Swapping side chains in a minibinder against MraZ

The target is the transcriptional regulator MraZ from Defluviimonas.

Target sequence: MARRFRGSETFKVDAKGRVSIPAAFRRVIEASDPDWKEGLRPNIVIVYGPESQNWLDVFSMEAVFEMDEQIGMMQRGSPERLMNEELMYGQSFEAQIDDDGRLTIPQKYRDKIGLKGEAFFISAGDYFRIWTPEAYDAKAARRSAKLADQYPEDFDPRSLLPALPKG

Starting binder: SRPSARELMRRIMQNPYMMNQLLDALVDDDEFAAMMRQLGAGDGDGDDEDLEELRRTFFALMAIYDAFQ

Predicted structure:
């Protein structure tokens, strides 16, 4: 099971698109790259996704290898396999964290997600996301509005736990 | 063959990245519909009840995640 990232942090993006990686995230990336050792740059995979995705998903190499195995177990030609292949193999690129602990995000992908001055890093478990703070806040607001439409104001979400499907 | 809603849910819940993709799509009806179409859900006559079960389950998951952040 791939190592987990923990936490969130905002860093400034410079004019060349360089941004620091949270130190704890960098340690996970390094520990999760079987080819990494002191003096080398660790590898990651960045999924920029479809047109509607206004964030970046960043995977450690260990997480990528687990995803490769999971995709390989899916039925060839199935819709879920085709979707995962498009995301993980078609709408992604390899990158490295530099010696100063920074990631350079290509301008094409900065423009895609609207990244200009600040980048918000937040864990999604065995991968993490890079957002603009504004896009993250907007997504959270839409989620809250959608939930308010579906459930009464005094609703306790923990009441749903018994009704969830069991694997 | 086409998966049932229950089987599709099981596959999605075993894949955290796919789960997060669906939760991201839930905030926009057009994105959710497009994603369900891409996954083969809702193509046939008997699938409307299955789609509603999927939608309800994912909203429950989203509500739980929001409450525990």
């Amino acid at each position: 099971m791939a190592r987990r990232f923990r936490g969130s942090e905002t860093f400034k993006v410079d004019a060349k698109g360089r941004v620091s990686i949270p130190a704890a995230f960098r340690r996970v990336i390094e520990a999760s790259d079987p080819d990494w050792k002191e003096g080398l740059r660790p590898n990651i995979v960045i999924v920029y996704g479809p047109e509607s995705q206004n964030w970046l998903d960043v995977f450690s190499m260990e997480a990528v290898f687990e995803m490769d195995e999971q995709i390989g177990m899916m039925q060839r030609g199935s819709p879920e396999r085709l979707m995962n292949e498009e995301l993980m193999y078609g709408q992604s690129f390899e990158a490295q964290i530099d010696d100063d602990g920074r990631l350079t995000i290509p301008q094409k992908y900065r423009d895609k997600i609207g990244l200009k001055g600040e980048a918000f890093f937040i864990s999604a478990g065995d991968y993490f996301r890079i957002w603009t703070p504004e896009a993250y806040d907007a997504k959270a607001a839409r989620r809250s509005a959608k939930l308010a439409d579906q459930y009464p104001e005094d609703f306790d979400p923990r009441s749903l736990l018994p009704a969830l499907p069991k694997g | 063959s086409r998966p049932s809603a229950r089987e599709l849910m099981r596959r999605i819940m075993q894949n955290p990245y796919m789960m997060n993709q669906l939760l991201d799509a839930l905030v926009d009806d057009d994105e959710f519909a497009a994603m369900m179409r891409q996954l083969g859900a809702g193509d046939g006559d008997g699938d409307d009840e299955d789609l509603e079960e999927l939608r309800r389950t994912f909203f429950a998951l989203m509500a739980i995640y929001d409450a525990f952040q």

Every structure and outcome here is computed, and none rests on a binding measurement.

Q: What happens when the binder's Leu26, in its second helix, is changed to Trp?

A: The swap is predicted to be neutral, and the starting design remains the running best. Leu26 only grazes the target's Lys146, whereas Trp lies against Lys146 and Leu147 and adds a backbone hydrogen bond to Lys146. Elsewhere, some contacts form and others lapse, so the extra surface may simply be offset.

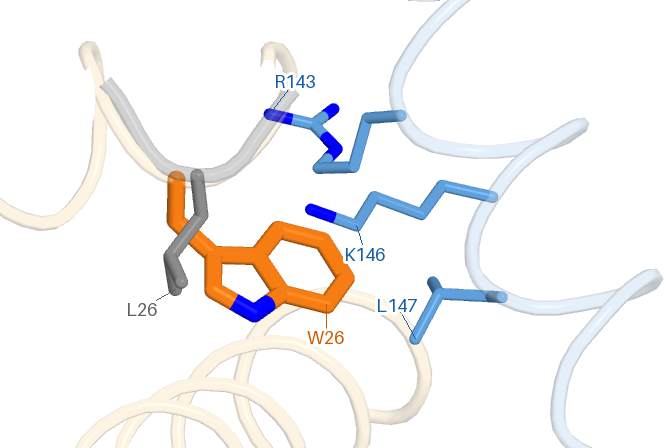
Leu26 to Trp near the target's Arg143, Lys146 and Leu147, with the old side chain gray, the new one orange and target residues blue. Dashes in these pictures mark polar contacts in a single prediction; the text counts only contacts that most of the models share.

Q: What about Val27 to Ala in the binder's second helix, together with Ile64 to Asn in its fourth?

A: This variant is expected to hurt badly. Val27 rests against the target's Lys139, Arg142 and Arg143, and Ile64 against its Leu161 and Leu164. After the swaps, the binder has no reliable placement. One swap removes nonpolar bulk and the other puts an amide beside leucines, so either could be responsible.

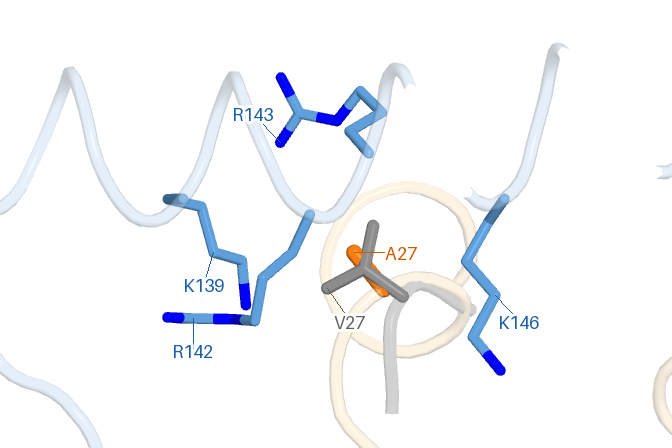
Val27 to Ala, with the target's Lys139, Arg142, Arg143 and Lys146.

Q: How does the binder fare with Phe59 to Leu, in its fourth helix?

A: Leu is predicted to be helpful, and this variant becomes the running best. Both side chains touch the target's Lys146 and Gln150, while the binder's Met9 loses its contact with the target's Pro165. The contacts do not explain the gain, though a smaller aliphatic group may settle more easily here than a ring.

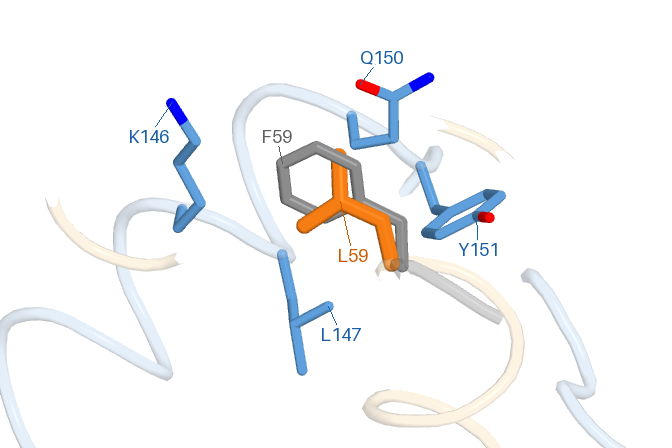
Phe59 to Leu beside the target's Lys146, Leu147, Gln150 and Tyr151.

Q: With Leu59 in place, what comes of Met18 to Lys in the binder's second helix and Leu39 to Tyr in its third?

A: The pair is predicted to be strongly deleterious. Met18 lies against the target's Glu80, and Leu39 against Glu80 and Met83, but the variant cannot be positioned with confidence. Lys could in principle pair with Glu80, yet it gives up a nonpolar side chain, and Tyr needs more room than Leu. Their effects cannot be separated here.

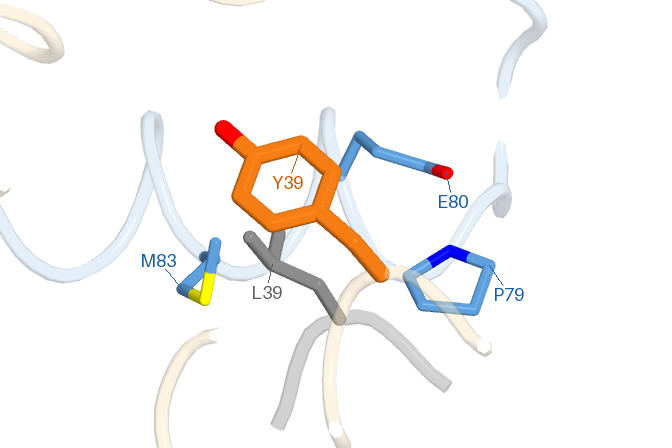
Leu39 to Tyr, with the target's Pro79, Glu80 and Met83.

Q: Suppose the binder's Val27 is changed to Leu?

A: The swap is predicted to be very harmful. Val sits against the target's Lys139, Arg142 and Arg143, whose long side chains offer nonpolar stems beneath their charged tips. With Leu, no dependable complex emerges. Both residues are hydrophobic, which suggests that size and shape matter here.

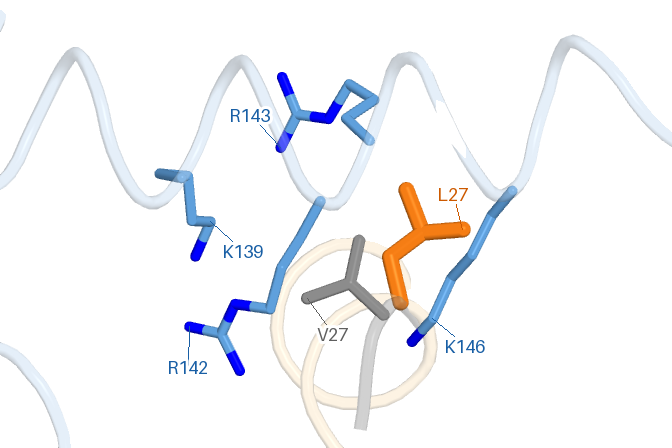
Val27 to Leu among the target's Lys139, Arg142, Arg143 and Lys146.

Q: And Tyr17 to Arg, in the binder's second helix?

A: Arg is expected to hurt severely. Tyr17 hydrogen-bonds to the target's Asp57 and nestles among its Phe59, Met67, Met88 and Tyr127, and the variant's binding mode is left uncertain. Although Arg can pair with an aspartate, it would bring a charge into largely nonpolar surroundings. Tyr probably suits this site by offering both a ring and a hydroxyl.

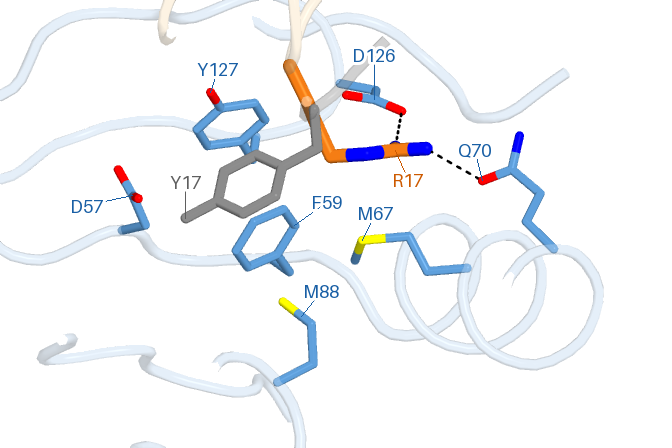
Tyr17 to Arg, with target residues including Asp57, Phe59, Met67, Met88 and Tyr127.

Q: What does the binder's Met18 to Leu do on its own?

A: It is predicted to be highly deleterious. Met18 leans on the target's Glu80, whereas the Leu variant finds no convincing position. That modest contact hardly explains so large a loss. Perhaps the site needs the flexible, unbranched chain of Met, which would also fit the result for the pair containing Lys18 if charge or Tyr39 was the problem there.

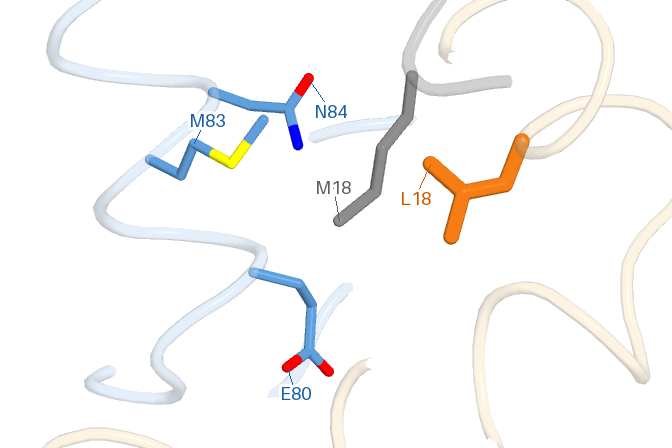
Met18 to Leu near the target's Glu80, Met83 and Asn84, with the variant laid onto the earlier design's pose.

Q: What follows from Asp29 to Ile, in the binder's third helix?

A: This swap is predicted to be very harmful. Asp29 forms a salt bridge with the target's Lys146, and with Ile the complex is no longer confidently modelled. Ile cannot pair with a positive charge, so losing the bridge is a likely cause, though the branched side chain might also disturb the helix.

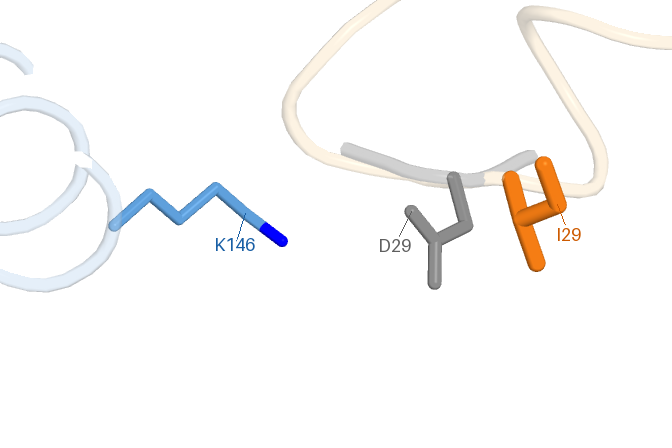
Asp29 to Ile beside the target's Lys146.

Q: Back in the binder's second helix, what about Leu26 to Ile?

A: Ile is predicted to be harmless but brings no gain, so the running best keeps Leu. Both merely brush the target's Lys146, and the binder's Met9 regains its contact with the target's Pro165. Taken with the Trp variant, this suggests a peripheral position that tolerates different hydrophobic shapes.

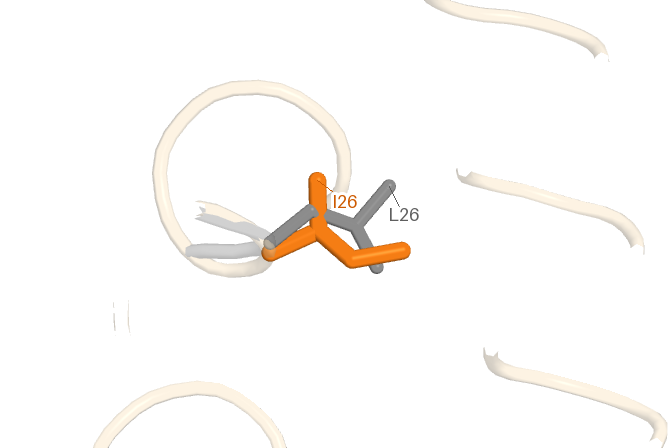
Leu26 to Ile, with no target residue close enough to be drawn.

Q: What if the binder takes both Asn20 to Tyr and Gln21 to Tyr, in its second helix?

A: Together they are expected to hurt greatly. Asn20 hydrogen-bonds to the target's Tyr127 and Gln21 lies against its Leu87, while the variant has no trustworthy placement. Adjacent rings may crowd the interface or forfeit the hydrogen bond, but neither swap can be blamed individually.

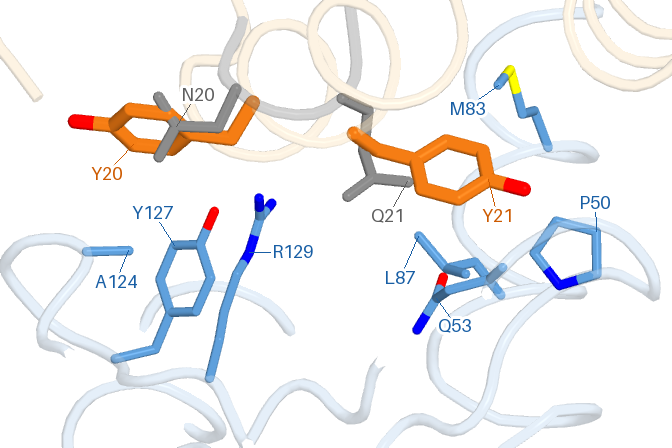
Asn20 to Tyr and Gln21 to Tyr, with target residues including Met83, Leu87, Tyr127 and Arg129.

Q: How does the binder's Val27 to Ala fare by itself?

A: Even alone, it is predicted to be strongly deleterious. Val contacts the target's Lys139, Arg142 and Arg143, and with Ala the binder's position becomes uncertain. This swap could therefore account for the earlier loss alongside Asn64, without clearing Asn. Since smaller Ala and larger Leu both fare badly, the site appears to need a close fit.

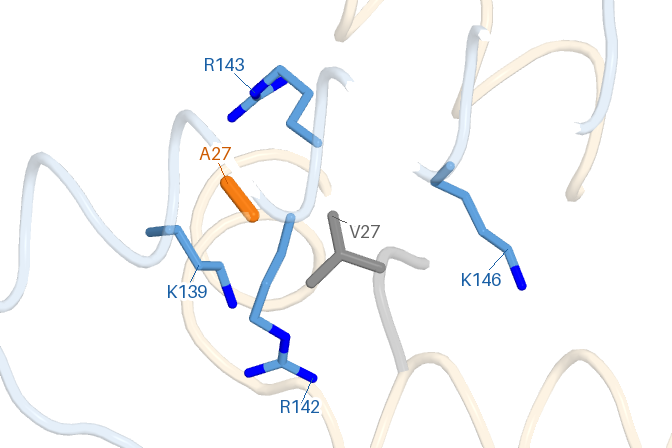
Val27 to Ala, laid onto the earlier design's pose, with the target's Lys139, Arg142, Arg143 and Lys146.

Q: What is the effect of Ala60 to Pro with Met62 to Leu, both in the binder's fourth helix?

A: The pair is predicted to be beneficial and joins Leu59 in the running best. Pro keeps Ala's contact with the target's Leu160 but loses the backbone hydrogen bond to its Tyr151. Leu62, like Met, touches the target's Arg143 and Leu147.

Nearby, the binder's Leu59 now reaches the target's Tyr151, and the binder's Tyr65 reaches Arg143. Against that, the binder's Asp28 loses a salt bridge to the target's Arg142, and its Thr57 and Ala63 loosen from the target's Pro165 and Pro157, respectively. Proline often bends a helix, so this one may have reseated itself, but neither swap can claim the credit alone.

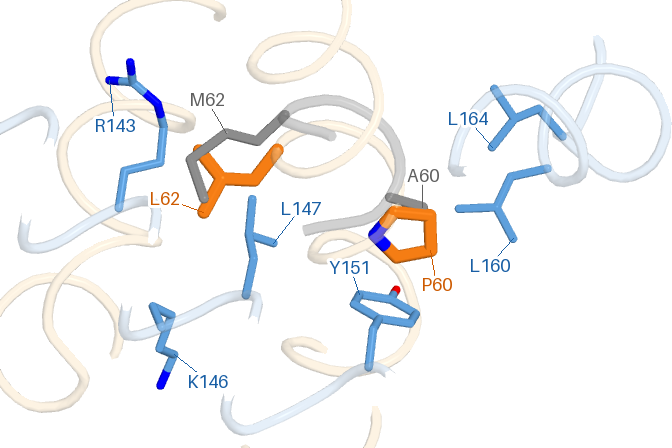
Ala60 to Pro and Met62 to Leu, with target residues including Arg143, Leu147, Tyr151 and Leu160.

Q: Further along that helix, what does the binder's Ile64 to Ser do?

A: Ser is expected to hurt. In the running best, Ile64 lies against the target's Leu160 and Leu161, whereas Ser only skims Leu161 and Leu164. The binder's Leu59 also loses touch with the target's Tyr151. A small polar group probably leaves this leucine patch poorly covered, as Asn may have done earlier.

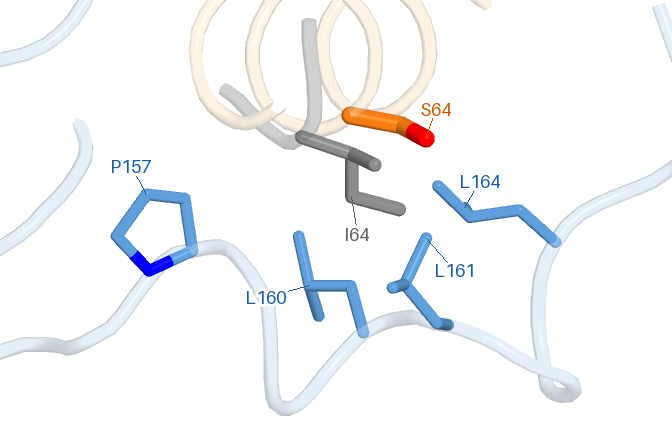
Ile64 to Ser, with the target's Pro157, Leu160, Leu161 and Leu164.

Q: And Gln38 to His, in the binder's third helix?

A: His is predicted to be severely harmful. Gln38 rests on the target's Met83, and the variant yields no reliable complex. A rigid ring may fit less readily than a flexible amide side chain, but the contacts say little about why the loss is so large.

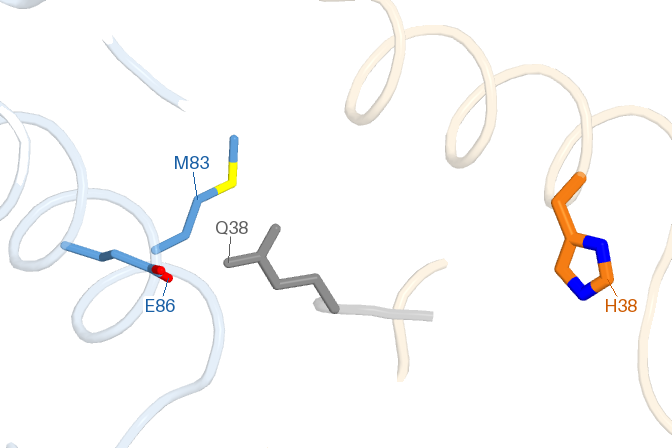
Gln38 to His near the target's Met83 and Glu86, with the variant laid onto the earlier design's pose.

Q: What comes of Ala63 to Ile, in the binder's fourth helix?

A: The swap is expected to hurt badly. Ala63 lightly touches the target's Leu147, Tyr151, Pro157 and Leu160, and with Ile the binder cannot be confidently placed. Light contacts need not mean spare room: Ala may be small enough to let the helix approach, where Ile would push it away.

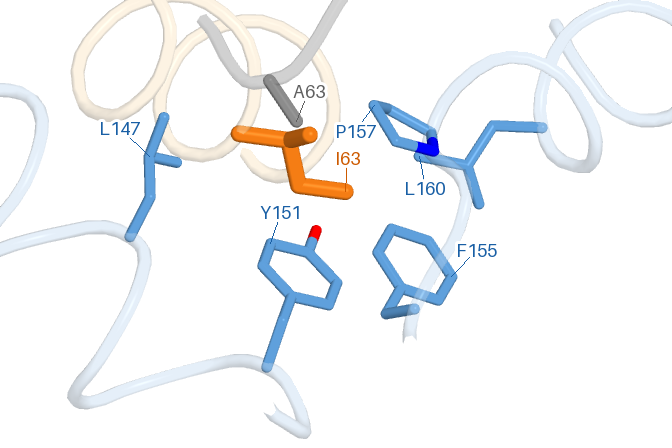
Ala63 to Ile, laid onto the earlier design's pose, with the target's Leu147, Tyr151, Phe155, Pro157 and Leu160.

Q: What about Leu51 to Val, also in the binder's fourth helix?

A: Val is predicted to be helpful, and the variant becomes the running best. Neither side chain makes a consistent contact with the target, so the interface offers no direct explanation. The effect may come through the binder's own packing.

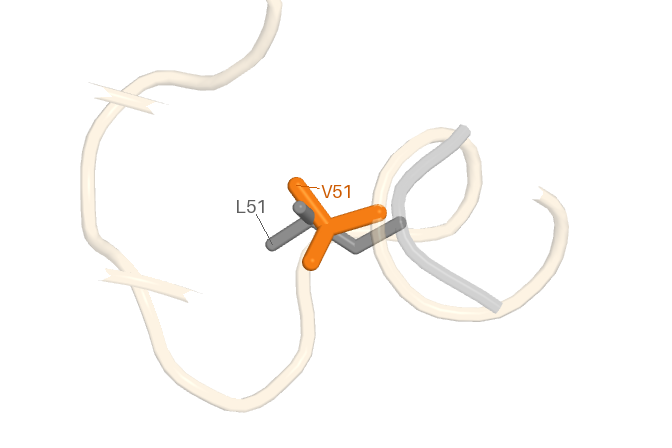
Leu51 to Val, with no target residue near enough to be drawn.

The best design overall carries Leu51 to Val, Phe59 to Leu, Ala60 to Pro and Met62 to Leu. It is predicted to be far better than the start, and its interface is modelled with confidence.

Final binder: SRPSARELMRRIMQNPYMMNQLLDALVDDDEFAAMMRQLGAGDGDGDDEDVEELRRTFLPLLAIYDAFQ

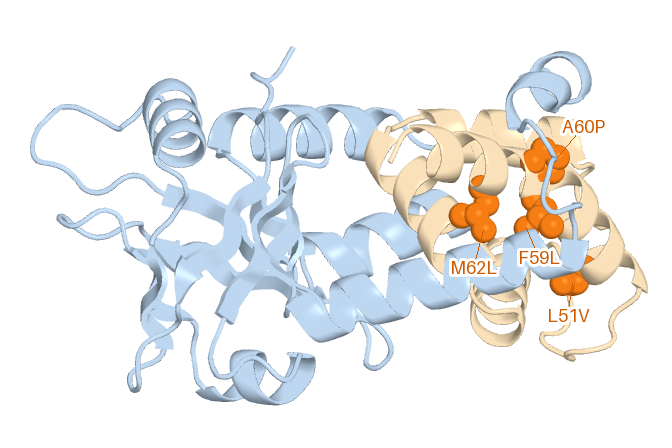
The whole final complex, with the target pale blue, the binder pale orange and the side chains that differ from the start as orange spheres.

So what does MraZ want from a binder? In the second helix, the predictions favor Tyr17, with a ring for the nonpolar pocket and a hydrogen bond to the target's Asp57, along with flexible Met18 beside the target's Glu80 and compact Val27 against its Lys139, Arg142 and Arg143. In the third, they favor acidic Asp29 opposite the target's Lys146 and Gln38 over its Met83. The binder's Asn20, Gln21 and Leu39 seem worth keeping, though they were changed only in pairs. Its Arg11 and Asp24 form modelled salt bridges with the target's Glu80 and Arg129, respectively, but were never varied.

Along the fourth helix, the predictions favor nonpolar side chains of the right size facing the target from Arg143 to Leu164: Leu59, Pro60 together with Leu62, small Ala63 and larger Ile64. Val51 is favored without steady target contact, and the binder's position 26 tolerates Leu, Ile or Trp. The changes they argue against in the binder are Arg at 17, Leu at 18, Ala or Leu at 27, loss of the acid at 29, His at 38, bulk at 63 and a small polar residue at 64.